Editing a nanobody against signal peptidase I

A lone histidine stands out in this site on signal peptidase I from Mycoplasmopsis gallopavonis, beside a strand that mixes acidic and hydrophobic residues. The binder is a nanobody, numbered sequentially along its chain, as is the target. All structures and binding outcomes here are computed, and none is an experimental finding.

Target sequence: MEPLLKNGAIKLAIKKSNYKKGDFIIFKENDLYLVKMLVAKEGDHLIISNNHLFVNNIDLSHLFQGDFGDDLELIIPQKQAFVLGVNLNFSYDSRNFGLIELSRIESCIIL

Starting nanobody: EVQLVESGGGLVQAGGSLRLSCVASGIIIEDHVIAWYRQPPGNERDWVATIQEDITFYADSVKGRFTVSRDNAKNTLYLQMNSLEPEDTATYYCWDANRRIWGQGTLVTVSS

Computed backbone of the complex, before any changes:
């Protein structure tokens, strides 16, 4: 679902030294720029179970639309992140390509 | 080149046991988040277990029956499967979340 990013809207991005959970981060994967939500980073306990997402025991499922897919449980290693698109059924994200290095994040969206 | 190679699959009777191996090259598995998945015939892939450092997580369907262990000297991950049931029939894969790669899989068939 893309009602937050309508045609004609100008979005600005800022480069930060420290990206936070909830940021919509921009990075390059397989020569394509992707915009995904940073849902978990180093030290966070991530659980996908029965179509629910928990990060540090907080249910974040309501932030997303669609099916989370396969169950998964891990603790995010140092300097890495787990990222998801809000429209789960149409997103190529960490459920597919796994963890990303925090150093690969180029910017995040402001507004 | 990073590779994960699973082995140890085969035919076993219900109630039996098997030990699967996942041999890694090009990485040090001790430093990575590695998971076991399985894909039953004609079905979607299911998460089985995760191992990272000294921490392990298991899917509810395998708790108490399956144990993951690691031999750092051999750069090998093991999945010990006990009390096997026909629904455990699947191709078993290991997955490296850090490098985002899958092994080729090893088939386990549990007969009644």
């Amino acid at each position: 679902m893309e009602p937050l990013l309508k045609n004609g809207a100008i979005k600005l991005a800022i480069k930060k030294s420290n990206y936070k959970k909830g940021d919509f981060i921009i990075f390059k994967e397989n020569d394509l720029y992707l915009v995904k939500m940073l849902v978990a980073k180093e030290g966070d306990h991530l659980i996908i179970s029965n179509n629910h997402l928990f990060v540090n025991n907080i249910d974040l499922s309501h932030l997303f639309q669609g099916d989370f897919g396969d169950d998964l449980e891990l603790i995010i290693p140092q300097k890495q992140a787990f990222v998801l698109g809000v429209n789960l059924n149409f997103s190529y994200d960490s459920r597919n390509f796994g963890l990303i290095e925090l150093s690969r994040i180029e910017s995040c969206i402001i507004l | 080149e990073v590779q994960l190679v699973e082995s140890g699959g085969g035919l076993v009777q219900a109630g039996g046991s098997l030990r699967l191996s996942c041999v890694a090259s090009g990485i040090i598995i001790e430093d990575h988040v590695i998971a076991w998945y399985r894909q039953p015939p004609g079905n979607e892939r299911d998460w089985v277990a995760t191992i990272q450092e000294d921490i392990t997580f298991y899917a509810d369907s395998v708790k108490g029956r399956f144990t993951v262990s690691r031999d750092n000297a051999k750069n090998t991950l093991y999945l010990q499967m006990n009390s096997l049931e026909p629904e455990d029939t699947a191709t078993y894969y290991c997955w490296d979340a850090n490098r985002r790669i899958w092994g080729q899989g090893t088939l386990v068939t549990v007969s009644s």

At the start, the binder's CDR2 loop lies along target E73, L74 and I75, while CDR3 meets target F97, G98 and L99. Framework residues reach target D70 through E73. Every edit is to the binder, and each mutant is made from and compared with the template, meaning the best design so far.

What does A97V do in CDR3, where the alanine rests on target L99 and shares a backbone hydrogen bond with it?

Prediction: The mutant ranks better and becomes the template. Valine keeps both contacts, so the local picture does not explain the gain. Shifts elsewhere may contribute: binder R45 forms a salt bridge with target D70, and binder Y37 bonds to the backbone of target D71.

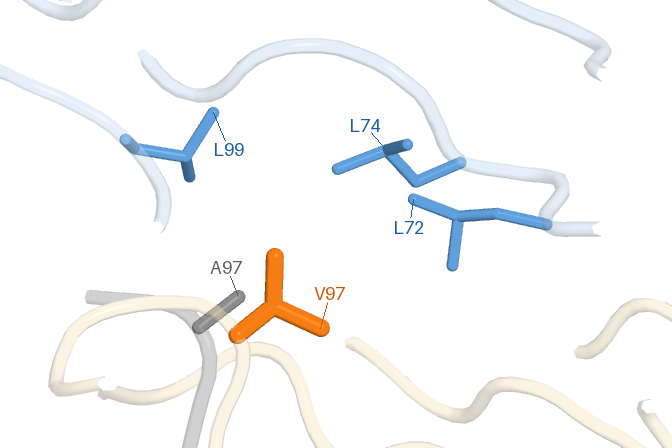
A97V beside target L72, L74 and L99, with the old side chain gray, the new one orange and the target's residues blue. Here and below, any dashes link polar atoms that lie close in one sampled model; the description keeps to bonds found in a majority of the models.

How do F57L and V97F fare together? Binder F57 in CDR2 covers target E73, L74 and I75, and binder V97 holds target L99.

Prediction: Predicted binding is far weaker, and the complex cannot be placed reliably. Either a smaller side chain on the strand or a larger one in CDR3 could be responsible.

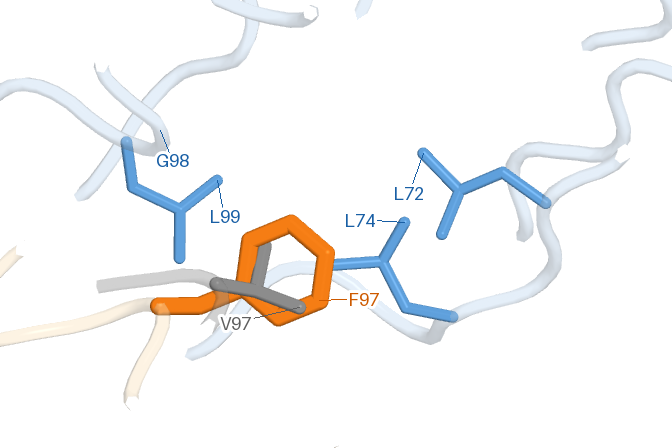
V97F with target L72, L74, G98 and L99.

What follows from Q52T, given that this CDR2 glutamine lies against target I75 and hydrogen bonds to its backbone?

Prediction: Predicted affinity falls sharply, with no dependable structure to inspect. Threonine is also polar, but probably too short to reach the same backbone group.

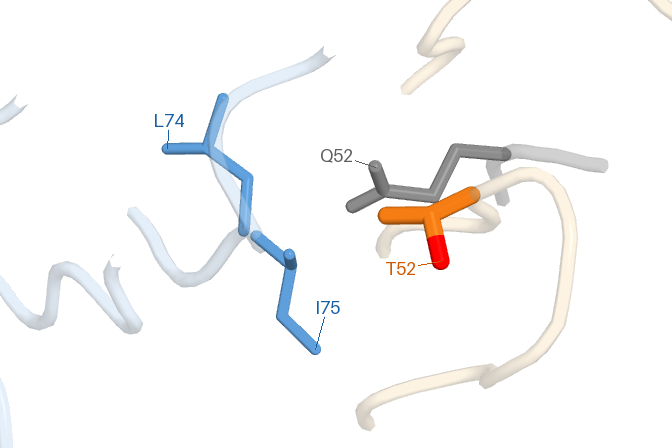
Q52T next to target L74 and I75.

What about A35L with N98V? Binder A35 in CDR1 grazes target L72, and binder N98 in CDR3 hydrogen bonds to target Q80.

Prediction: Predicted affinity rises, and both edits are carried forward. The leucine still only grazes target L72, while the valine trades the hydrogen bond for packing against target Q80. Binder W47 also gains a backbone hydrogen bond to target D70. The nanobody may sit more snugly, though neither edit can be credited alone.

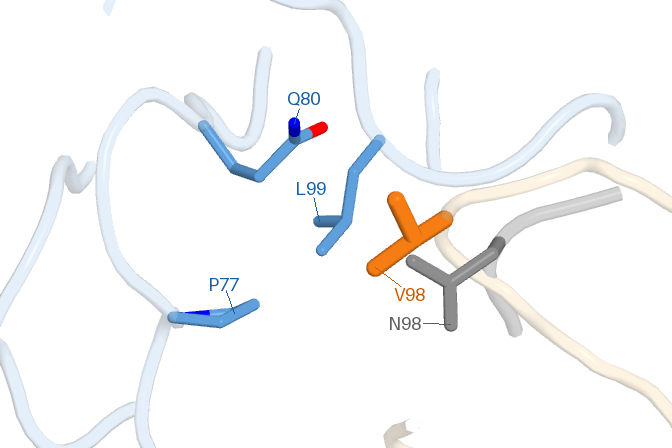
N98V among target P77, Q80 and L99.

What happens with V33M, T50K and F57M? Binder V33 touches target P77, binder T50 bonds to the backbone of target E73 and touches L74, and binder F57 spans target H45 and E73 through I75.

Prediction: This mutant ranks far worse, and its binding arrangement is uncertain. Lysine might seem suited to an acidic neighborhood, but long, flexible side chains probably replace the compact residues and flat ring poorly.

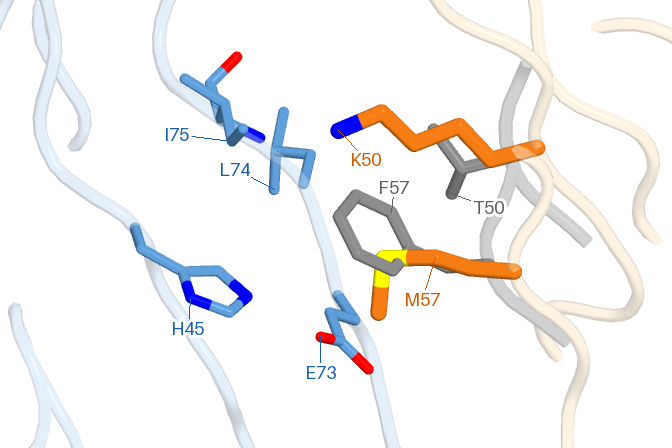
F57M and T50K laid onto the template's pose, with target H45, E73, L74 and I75.

How does the design respond to T50S and V98A? The threonine bonds to target E73's backbone and leans on target L74, and the valine meets target Q80.

Prediction: There is a large decrease in predicted affinity. Serine keeps the hydrogen bond but loses target L74, and alanine still reaches target Q80. Binder I55 settles against target I75, while binder Q52 loses its bond there. Threonine's methyl group may help align CDR2, although the two edits are not separated.

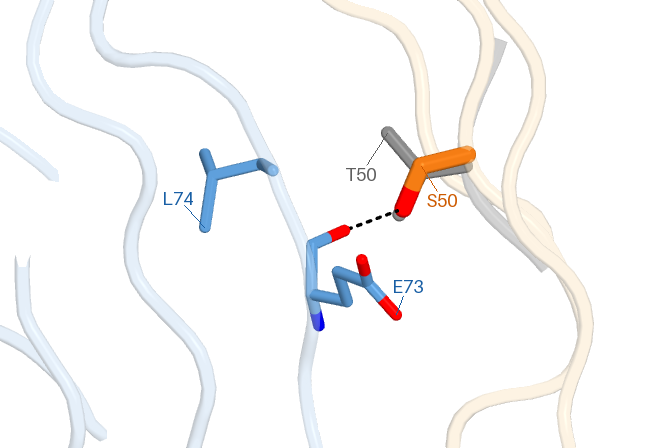
T50S beside target E73 and L74.

What does V97F do alone? The valine now contacts target G98 and L99, with its backbone still bonded to L99.

Prediction: Predicted binding is about the same, so the template stays. The ring keeps those contacts and adds target L72, L74 and F82. Meanwhile binder F57 loses target H45 and binder V98 loses target Q80, which may cancel the benefit. This result points toward F57L as the main liability in the earlier pair.

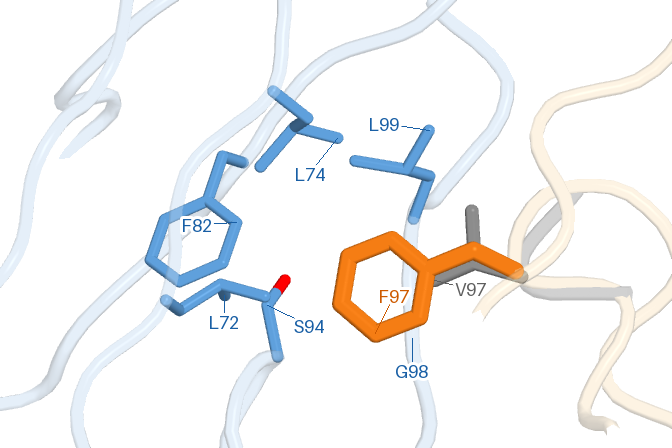
V97F among target L72, L74, F82, S94, G98 and L99.

What if Q52T, I55T and F57T put three threonines into CDR2? Binder Q52 bonds to target I75, binder I55 brushes that residue, and binder F57 covers target H45 and E73 through I75.

Prediction: The combination ranks far worse and yields no trustworthy structure. Q52T is already damaging alone, and removing the ring plausibly takes away more support.

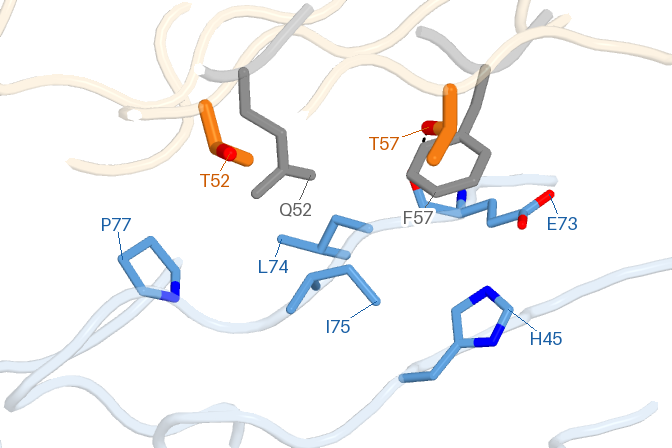
F57T and Q52T with target H45, E73, L74, I75 and P77.

Where do V33L, F57T and V98N lead? Binder V33 meets target P77, binder F57 lies over target H45 and the neighboring strand, and binder V98 touches target Q80.

Prediction: Predicted affinity decreases greatly, and the new contacts cannot be read with confidence. Asparagine at binder position 98 is tolerated in the starting design, so suspicion falls more on the other two edits.

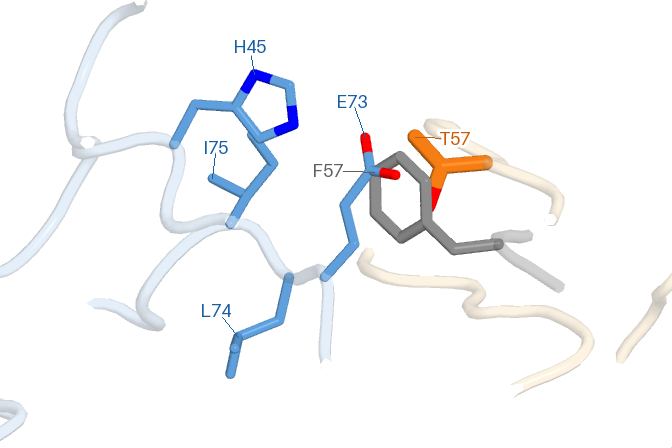
F57T facing target H45, E73, L74 and I75.

What comes of combining L35A, I55A and V97F? Binder L35 and I55 make glancing contact with target L72 and I75 respectively. Binder V97 touches target G98 and L99 and bonds to the latter's backbone.

Prediction: Predicted binding is stronger, and all three edits enter the template. Binder F97 nestles against target L72, L74 and L99, keeping the backbone bond. Binder A35 has no lasting target contact, and A55 remains marginal. Since V97F alone changes little, its surroundings seem to matter. Removing the binder's leucine near target L72 may give the ring room, though I55A could also contribute.

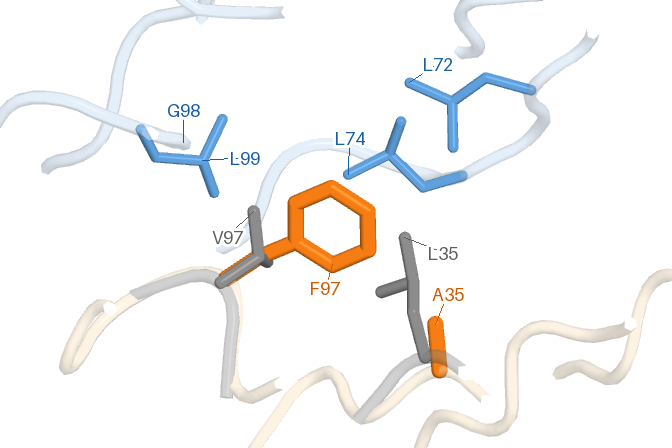
V97F and L35A near target L72, L74, G98 and L99.

What is the effect of Q52D, which puts an acid where glutamine touches target I75 and bonds to its backbone?

Prediction: The mutant ranks worse. Aspartate hardly reaches target I75, and the hydrogen bond disappears. It is shorter and lacks glutamine's amide donor, which likely accounts for the loss.

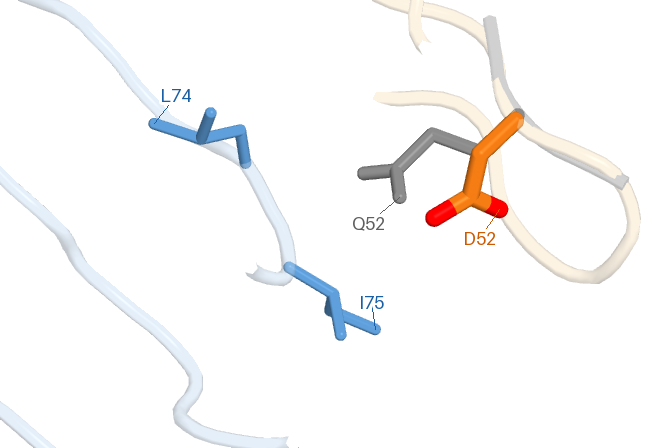
Q52D beside target L74 and I75.

And Q52M, which offers a nonpolar side chain of similar length in place of the glutamine bonded to target I75?

Prediction: Predicted affinity falls. Methionine preserves the packing against target I75 but makes no hydrogen bond. Together with the threonine and aspartate mutants, this suggests that the position needs both reach and a polar tip able to donate a bond.

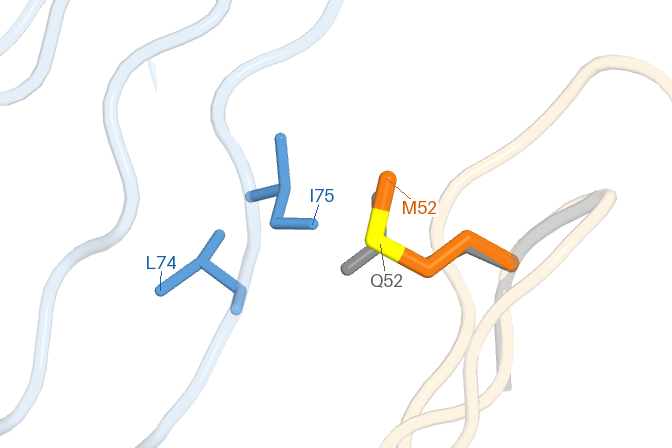
Q52M beside target L74 and I75.

How do I28T, E53G and F57L turn out? Binder I28 and E53 have no persistent contact with the target, whereas binder F57 touches target H45, E73, L74 and I75.

Prediction: Predicted binding is much weaker. The first two positions stay out of contact, and the leucine keeps target E73 and L74 but loses H45 and I75. Reduced coverage is the likeliest cause, although the other edits could alter loop shape.

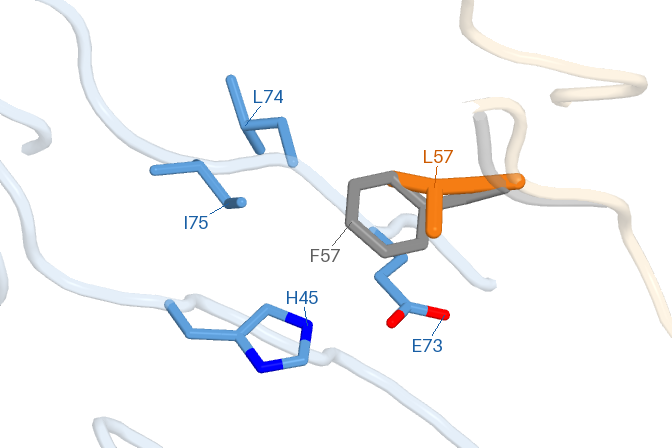
F57L with target H45, E73, L74 and I75.

What happens when F57W, W95F and F97N change three aromatic residues? Binder F57 covers target H45 and the strand, and binder W95 rests on the target's own F97. Binder F97 contacts target L72, L74 and L99.

Prediction: The design ranks far worse, with no well-defined complex. Tryptophan may be too bulky over the strand, and asparagine is a poor chemical match for a cluster of leucines, but the individual effects are unknown.

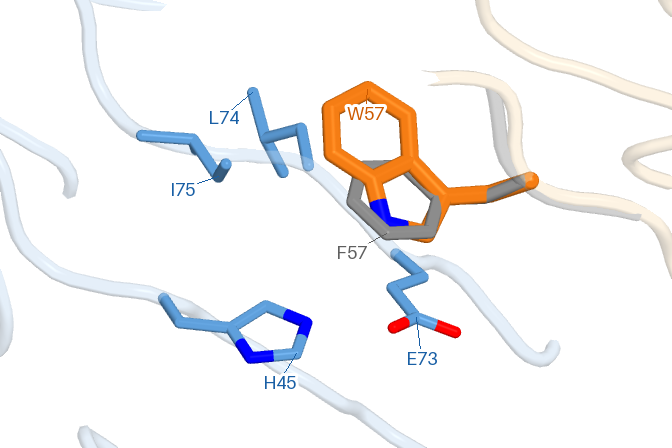
F57W laid onto the template's pose, with target H45, E73, L74 and I75.

What of F57Y, F97Y and R100K? The binder's two rings cover the target's H45 region and its leucine cluster respectively. Binder R100 forms a salt bridge with target E29, bonds to the backbones of target F97 and L99, leans on that F97 and sits near target R104.

Prediction: Predicted affinity falls steeply. Binder Y57 keeps the same partners, but binder Y97 loses target L72. Lysine retains the salt bridge and drops the bond to target F97's backbone. The visible changes are small for so large a fall, and the cost of burying new hydroxyl groups may add to them.

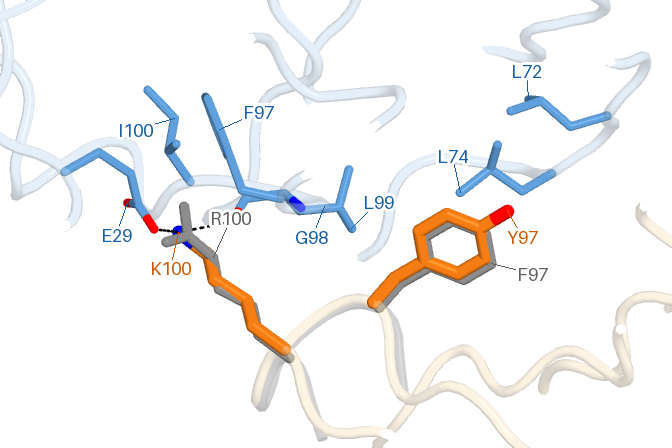
R100K and F97Y with target E29, L72, L74, F97 and L99.

How does Q52I pair with F57R? The glutamine bonds to target I75, and the phenylalanine stretches from target H45 across E73, L74 and I75.

Prediction: Far weaker binding is predicted, and no reliable arrangement emerges. Arginine could in principle pair with target E73, but giving up both the amide and the ring probably undermines CDR2's hold on the strand.

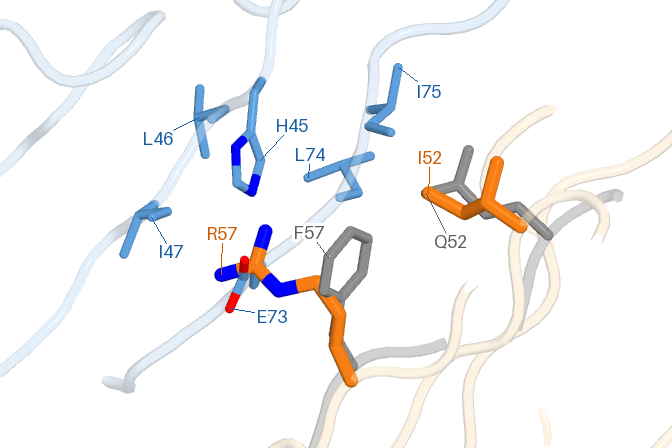
F57R and Q52I laid onto the template's pose, with target H45, L46, I47, E73, L74 and I75.

What do F57L and W95F bring? Binder F57 lies across target H45 and E73 through I75, and binder W95 touches target F97.

Prediction: The pair ranks far worse. Leucine reaches only target E73, and binder F95 shifts to target G98. Binder V98 loses target Q80, and binder R100 loses its bond to target L99. Leucine again seems unable to cover the ring's footprint, though the CDR3 rearrangement may share responsibility.

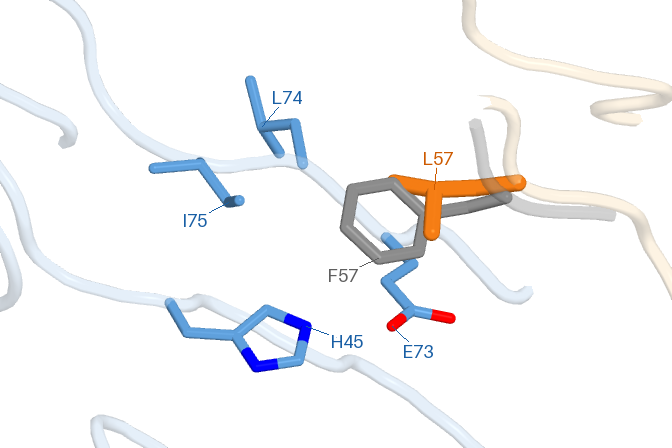
F57L near target H45, E73, L74 and I75.

What does F57T do by itself, replacing the ring that contacts target H45, E73, L74 and I75?

Prediction: Predicted affinity decreases sharply. Threonine touches target E73 and adds a hydrogen bond to its backbone, but abandons the other partners. This edit isolates the position and suggests that a new polar bond cannot repay the loss of broad aromatic packing.

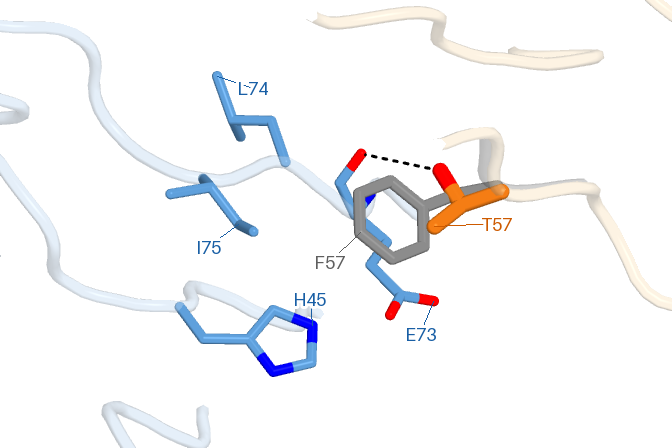
F57T beside target H45, E73, L74 and I75.

The best design overall is the template produced by L35A, I55A and V97F. It differs from the starting nanobody by I55A, A97F and N98V, ranks far better than it, and has a confidently predicted interface.

Final nanobody: EVQLVESGGGLVQAGGSLRLSCVASGIIIEDHVIAWYRQPPGNERDWVATIQEDATFYADSVKGRFTVSRDNAKNTLYLQMNSLEPEDTATYYCWDFVRRIWGQGTLVTVSS

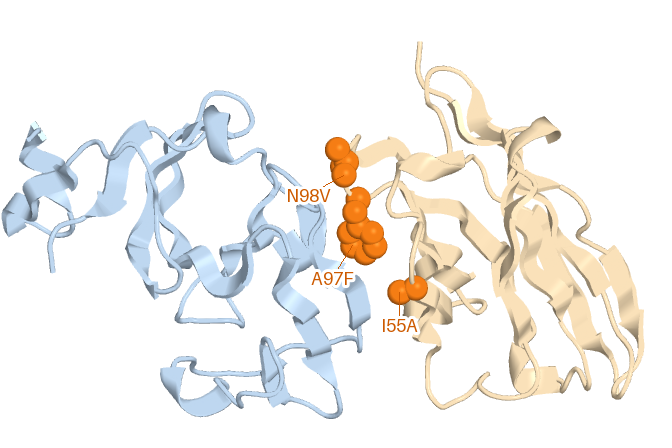
The whole final complex, with the target pale blue, the binder pale orange and the side chains that differ from the start as orange spheres.

The predictions favor a binder that holds the target's E73 to I75 strand with both hydrogen bonds and nonpolar contact. In CDR2, that means threonine at 50, a long hydrogen-bond donor such as glutamine at 52, and phenylalanine at 57. Every mutant that replaces this phenylalanine ranks far worse, although only threonine is tested alone.

In CDR3, they favor phenylalanine at binder position 97 against target L72, L74 and L99, accompanied by alanines at binder positions 35 and 55. Binder V98 meets target Q80, binder W95 rests on target F97, and binder R100 links target E29 with the nearby backbone. In the framework, W47 supports the interface at target D70 through E73.

The changes to avoid, by these predictions, are shortening binder Q52 or removing its amide, and trading the ring of binder F57 for a small or flexible side chain. Replacing binder T50, W95 or R100, or making binder position 97 more polar, also looks unfavorable, though that evidence comes only from combined edits.